Mutating a nanobody against a Streptobacillus moniliformis beta-sandwich protein

The starting design was a 115-residue nanobody (VHH) that laid all three CDRs across the strands of its target, a polysaccharide lyase beta-sandwich domain-containing protein from Streptobacillus moniliformis. The complexes described here were all modelled, so every binding outcome is a prediction too, with nothing measured.

Target sequence: MKRLDNVAHIIKKDNILAINSWKSDKLYFDGIEINNEISLIRKVNGTNVSLTIADPNHRLSEAKIVLDGYYTSKDLPVINKNNKTIITFKLDKNGMSKTINLIKK

Starting nanobody: QVQLVESGGALVQPGGSLRLSCAASGFTGPPDLMRWYRQAPGKEREWVAGMLPILGKTSYEDSVKGRFTISRDDARNTVYLQMNSLKPEDTAVYYCNVVDFDDYWGQGTQVTVSS

Modelled complex:
């Protein structure tokens, strides 16, 4: 378990990264940039990566995640630029979660 | 094989309490999300409460905050919904949802709040 300047709760173990971020402009950790208060779980299996993003307090209509490197996704369009992958998506109206499956290039 | 089995739905009086259980099996570690949804007759299924087991974070739909509590028994891999101060508008079929790469759903358990 790792806390980062009282702005996040981070757990990294084996192939799992879990981040709970609060009241931060940006949080960067382990190749992921997060804006705003969201919870994120990344699971990695070879080139397959899943991101589960949750905003359970229903504060956001949209979320933006920036990853180091290039990824593709069958679930939604992503922008690959400047060795980053930018993912912008709407959270469902119940403020729950979205799981995005990615393939690392 | 992943299985979710809900139990605990019943008929209760307004102001009563009820605890729902969702026994989850077939997972190799803690799932990403564990959630409760409900669906009243003629309405869309709606989210009620959720938790992120790895981070220990919980959250609630506004109309149930302070009345409902989601919790988990790590040893049994079971998620609970403690429902207090029940109201007629809480009447619904309650569904357990678990996310671990895929979405998994239980069959639902009926909660009826009536005089």
């Amino acid at each position: 378990m790792k806390r980062l300047d009282n702005v996040a709760h981070i757990i990294k173990k084996d192939n799992i990264l879990a981040i709970n971020s609060w009241k931060s402009d940006k949080l960067y950790f382990d190749g992921i940039e997060i804006n705003n208060e969201i919870s994120l779980i990344r699971k990695v299996n070879g080139t397959n990566v899943s991101l589960t993003i949750a905003d359970p307090n229903h504060r956001l209509s949209e979320a933006k995640i920036v990853l180091d490197g290039y990824y593709t996704s069958k679930d939604l369009p992503v922008i690959n630029k400047n060795n980053k992958t930018i993912i912008t998506f709407k959270l469902d109206k119940n403020g729950m979660s979205k799981t995005i499956n990615l393939i690392k290039k | 094989q992943v299985q979710l089995v809900e139990s605990g739905g019943a008929l209760v009086q307004p102001g009563g309490s009820l605890r729902l259980s969702c026994a989850a099996s077939g997972f190799t570690g803690p799932p990403d999300l564990m959630r409760w949804y409900r669906q009243a007759p003629g309405k869309e299924r709606e989210w009620v409460a959720g938790m992120l087991p790895i981070l220990g974070k919980t959250s609630y739909e506004d109309s149930v905050k302070g009345r409902f509590t989601i919790s988990r028994d790590d040893a049994r891999n079971t998620v609970y919904l403690q429902m207090n101060s029940l109201k007629p508008e809480d009447t619904a079929v309650y569904y357990c949802n678990v996310v671990d790469f895929d979405d998994y759903w239980g069959q639902g358990t009926q909660v009826t709040v009536s005089s």

Numbering runs sequentially along each chain, with no antibody scheme. In CDR1, D32 lay against target I41, K43 and T52, L33 touched target T52, and R35 hydrogen bonded to target S97. In CDR2, L52, I54 and L55 covered a largely nonpolar patch around target I16, A18 and I41, while K57 and S59 reached target P56. In CDR3, D100 formed a salt bridge with target K43, and F101 rested on target K43 and S50. Framework W47 met the target loop carrying N94 and M96. Mutations below always refer to the nanobody.

The first variant was P30T + D32S in CDR1, and predicted affinity rose sharply. P30 had only grazed target K43, whereas T30 made a backbone hydrogen bond to it. S32 kept contact with target I41 but gave up the aspartate's salt bridge to K43 and hydrogen bond to T52. In CDR3, D100 gained a backbone hydrogen bond to target S50 and F101 reached target N48. A less bulky, more flexible CDR1 may have let the nanobody settle closer, though neither mutation can be credited alone. This became the running best.

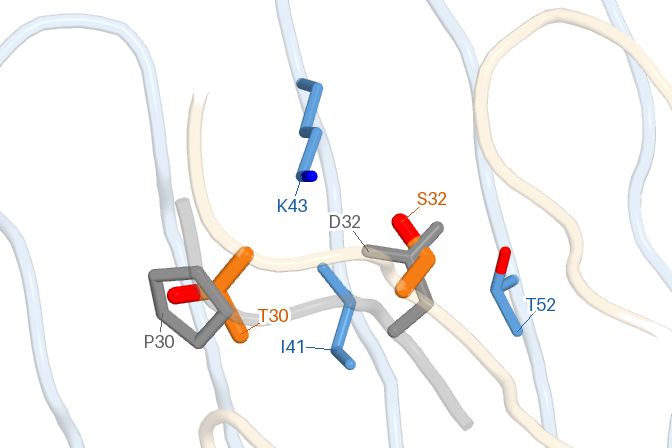
P30T + D32S near target I41, K43 and T52, with old side chains gray, new ones orange and target residues blue. Here and below, any dashes link polar atoms that lie close in one sampled model; only those that persist from model to model count as bonds in the text.

S59Y in CDR2 raised predicted affinity. Serine had touched only target P56, while the tyrosine spread over A54, P56 and M96, all reasonable partners for an aromatic ring. Nanobody W47 also gained a backbone hydrogen bond to target N94. The mutation was carried forward.

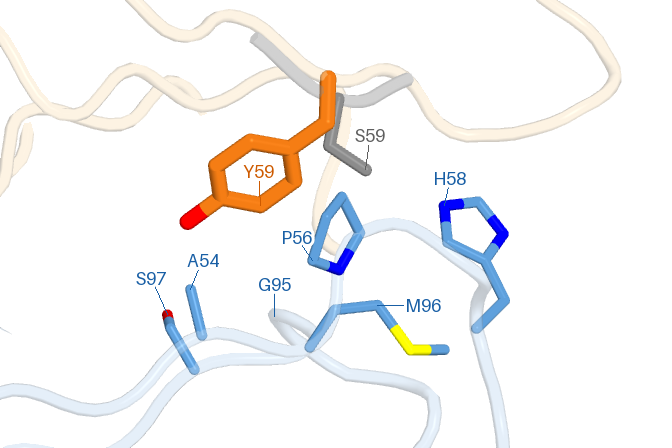
S59Y with target A54, P56, H58 and M96.

With G29E in CDR1, predicted affinity was essentially unchanged. Glycine had made no lasting contact, and the glutamate formed a salt bridge with target K43. That lysine already paired with nanobody D100, so another acid may have had little to add. The running best kept G29.

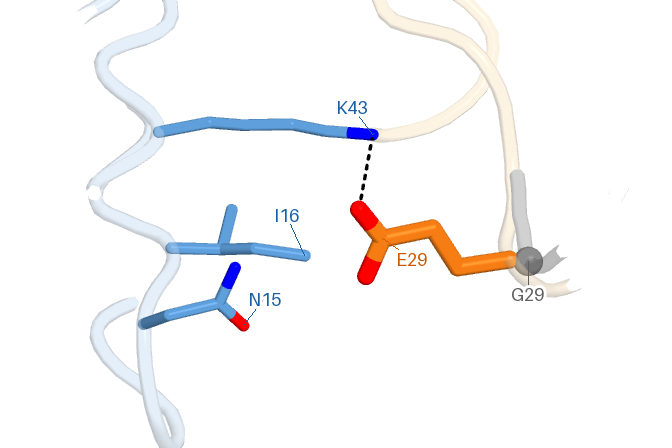
G29E with target N15, I16 and K43.

S32V made predicted affinity fall steeply. In the running best, S32 sat against target I41 and T52, and with valine the complex could not be modelled reliably. Valine is only modestly larger, but it is branched and has no hydroxyl, which suggests a tight site that prefers a polar group.

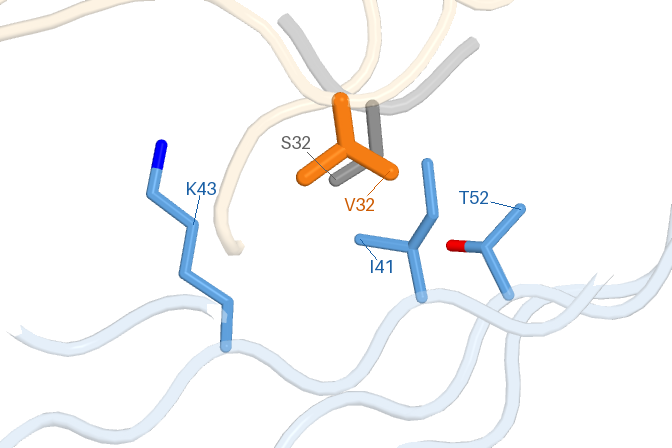
S32V with target I41, K43 and T52.

Next door, L33F produced a large fall in predicted affinity. The leucine had fitted against target T52 and S97, but the phenylalanine variant had no dependable placement. A rigid ring may have been too bulky against these small polar residues.

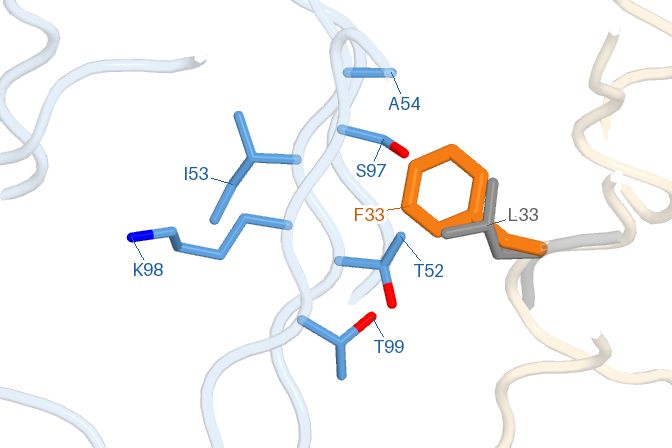
L33F overlaid on the earlier design's pose, near target T52, A54, S97 and T99.

Predicted affinity fell heavily with S32Y. The serine's fit against target I41 and T52 gave way to an uncertain binding mode. Tyrosine has a hydroxyl, but at the end of a large ring, so polarity without small size apparently was not enough.

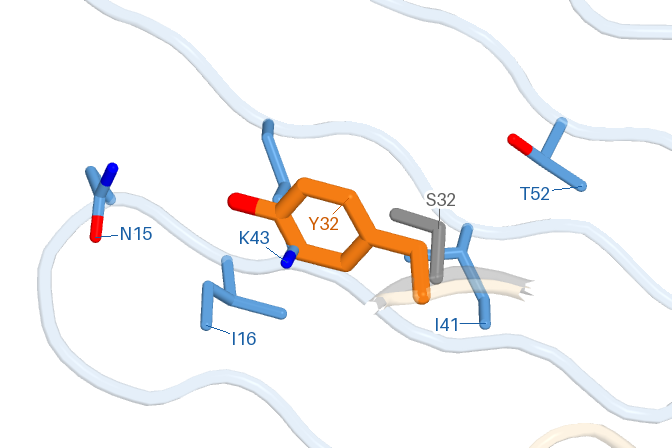
S32Y overlaid on the earlier design's pose, near target I16, I41, K43 and T52.

L52T in CDR2 lowered predicted affinity by a wide margin. Leucine had spanned target I41 and A54, whereas threonine reached only I41. The shorter, more polar side chain probably left this hydrophobic patch poorly covered.

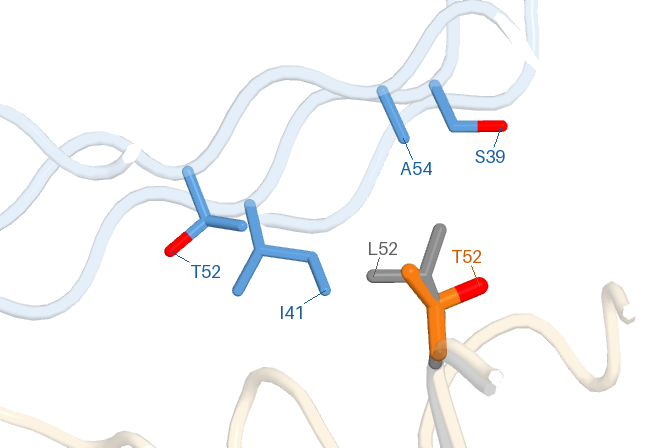
L52T with target S39, I41, T52 and A54.

For I54R + F101Y, predicted affinity fell a long way. Nanobody I54 had lain on target I16 and I41. F101 had nestled among target K43, V44, N45, N48, V49 and S50, with a backbone hydrogen bond to the target's N101. The variant could not be placed with confidence. A charge on the isoleucine patch or an extra hydroxyl in the ring's niche could each have been responsible.

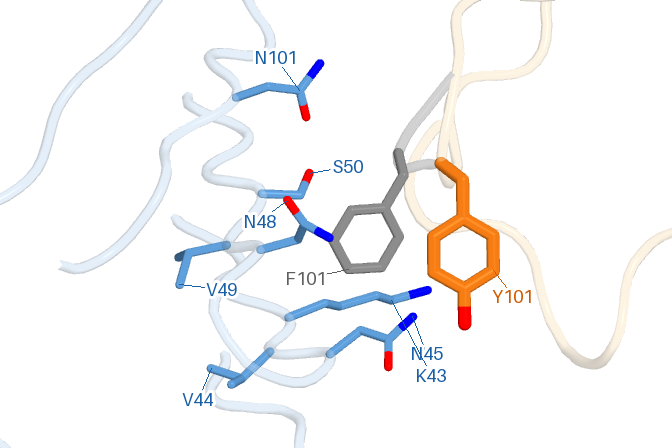
F101Y overlaid on the earlier design's pose, among target K43, V44, N45, N48, V49 and S50.

L52Q + F101T brought a steep fall in predicted affinity. No reliable complex emerged to replace the leucine's contacts with target I41 and A54 or the ring's broad contact in CDR3. Both mutations traded hydrophobic surface for polar groups, a plausible cost that could not be divided between them.

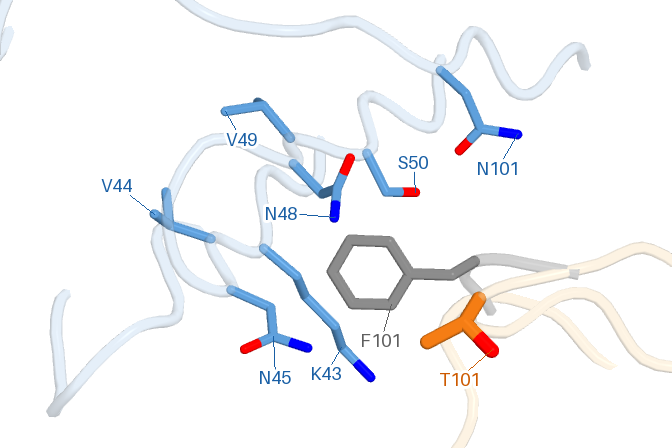
F101T overlaid on the earlier design's pose, among target K43, N45, N48, S50 and N101.

With S32R + R35L in CDR1, predicted affinity fell drastically, and the binding mode was unresolved. Arginine put a long cation where serine had touched target I41 and T52, close to the positive K43. Leucine could not reproduce the hydrogen bond from R35 to target S97. The other substitutions for S32 made it a likely culprit, but R35L was never tested alone.

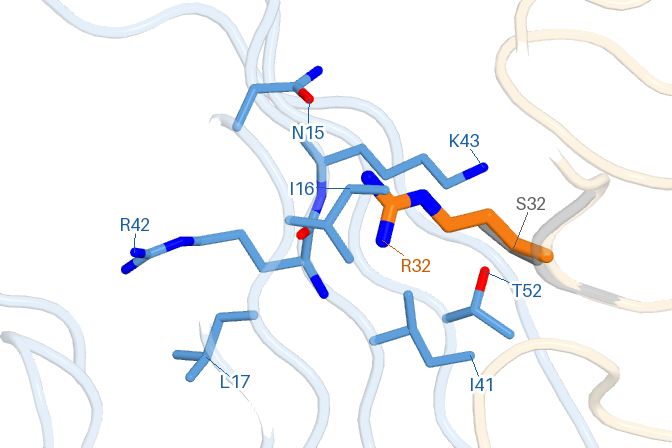
S32R overlaid on the earlier design's pose, near target I41, R42, K43 and T52.

D100P in CDR3 sent predicted affinity far down. The aspartate had formed a salt bridge with target K43 and a backbone hydrogen bond to S50. Proline has neither a charge nor a backbone NH, and it restricts loop shape. The nanobody adopted a different pose, with P100 against target I41, suggesting that D100 had helped fix its orientation.

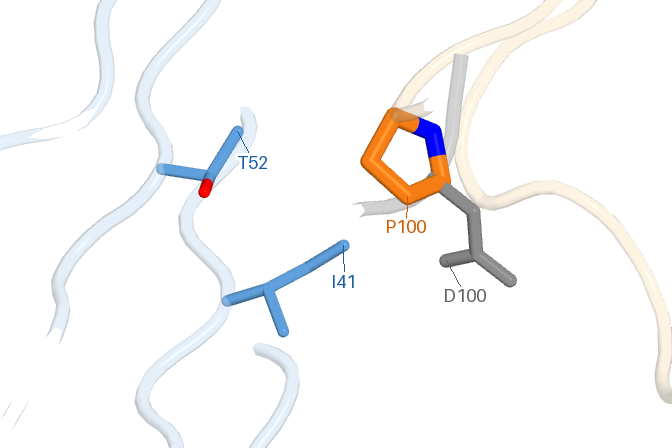
D100P with target I41 and T52, the old binder overlaid on the new pose.

K57T in CDR2 left predicted affinity about level. The lysine had leaned on target N20, and the threonine touched P56 instead. One contact replaced another, so the long positive side chain appeared dispensable. The running best stayed as it was.

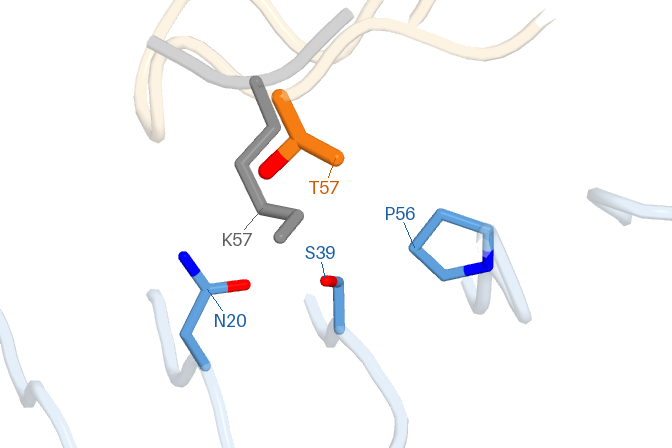
K57T with target N20, S39 and P56.

Predicted affinity fell sharply with L55D in CDR2. Leucine had lain across target A18, I19, N20 and S39, and the aspartate variant found no convincing pose. Burying a carboxylate is expensive, and this stretch offered no positive partner to repay it.

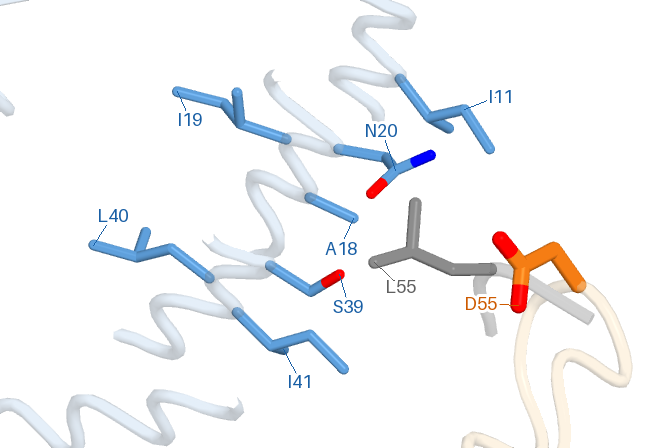
L55D overlaid on the earlier design's pose, near target A18, I19, N20, S39 and I41.

I54L + F101H gave a large fall in predicted affinity. L54 kept target I41 but lost I16, and H101 hydrogen bonded to the target's N101 without the phenylalanine's broad packing. Although nanobody S32 gained a hydrogen bond to target K43, L33 lost target S97, and both L52 and Y59 lost target A54. The interface seemed to loosen overall, with neither mutation isolated as the cause.

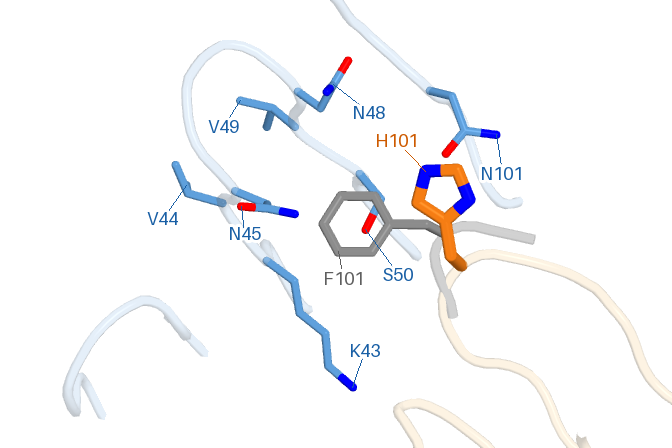
F101H with target K43, N45, N48, S50 and N101.

L33E + K57V, spanning CDR1 and CDR2, raised predicted affinity. E33 still touched target T52 and turned the leucine's simple contact with S97 into a hydrogen bond, which suits a serine partner. V57 moved from target N20 to P56, a good match for a small hydrophobic group. Nanobody L52 gained target S39, while W47 lost its backbone hydrogen bond to target N94. The neutral K57T result hints that E33 mattered more, but valine is not threonine, so that stayed unproven. Both mutations joined the running best.

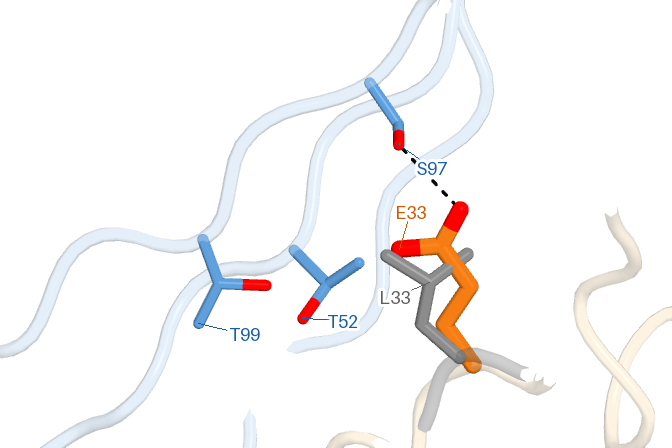
L33E with target T52, S97 and T99.

With L52I + F101N, predicted affinity fell severely, and no trustworthy complex was obtained. Nanobody L52 had been touching target S39, I41 and A54. Isoleucine kept the hydrophobicity but changed the shape, while asparagine removed the ring from the niche beside target K43 and S50. Either could have upset the fit.

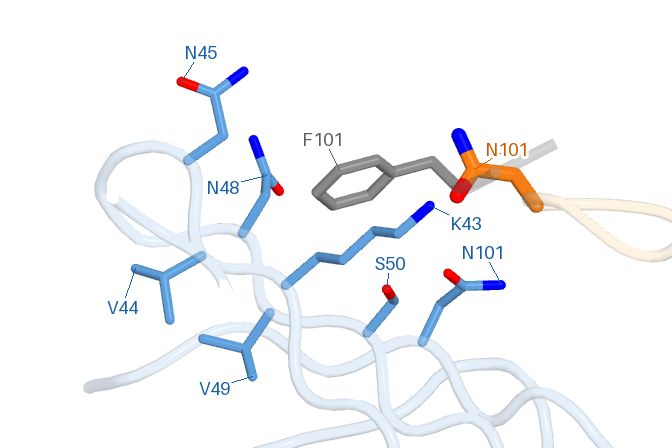
F101N overlaid on the earlier design's pose, among target K43, V44, N48, V49 and S50.

Y59S, which restored the original CDR2 residue, raised predicted affinity. Tyrosine had covered target A54, P56 and M96. Serine kept P56 and M96 and hydrogen bonded to target H58 and the backbone of P56. Nanobody W47 reached target H58 and regained its backbone bond to N94. Nanobody L52 shifted from target S39 and I41 to M96, and E33 left target T52. Since tyrosine had been favored earlier, the preference here apparently depended on context: with E33 and V57 present, serine may have allowed a closer approach to the target's loops. This became the running best.

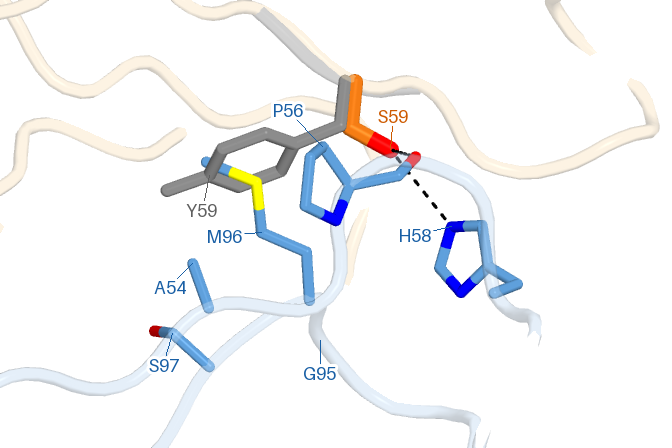
Y59S with target A54, P56, H58, G95 and M96.

That variant was the best overall, differing from the start by P30T + D32S + L33E + K57V. Its predicted affinity was far higher than the starting design's, and its interface was modelled with confidence.

Final nanobody: QVQLVESGGALVQPGGSLRLSCAASGFTGTPSEMRWYRQAPGKEREWVAGMLPILGVTSYEDSVKGRFTISRDDARNTVYLQMNSLKPEDTAVYYCNVVDFDDYWGQGTQVTVSS

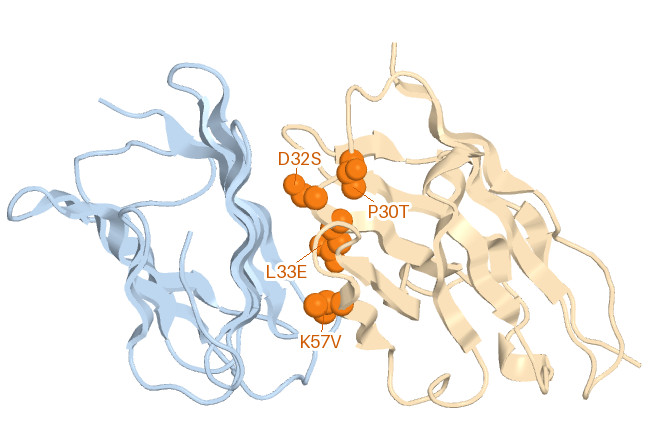
The final complex, target pale blue and nanobody pale orange, with side chains that differ from the start as orange spheres.

Taken together, the predictions favored hydrophobic CDR2 side chains, with I54 and L55 over target I16, A18 and I41, and leucine at 52, which ended up on target M96. Around target K43 and S50 they favored an acid at nanobody 100, a phenylalanine at 101 and a backbone hydrogen bond from T30. The evidence for I54 and F101 came only from paired mutations, but all of those lowered predicted affinity.

The polar parts of the target favored a small serine at nanobody 32 and hydrogen bonding from E33 and R35 to target S97. Along the target loops, W47 covered H58 and N94 to M96, valine suited position 57, and the choice between serine and tyrosine at 59 seemed to depend on the rest of the design. The predictions argued against branching or bulk at 32, an aromatic ring at 33, polar or charged replacements for the CDR2 leucines, and proline at 100, and they gave no reward for an extra salt bridge from position 29.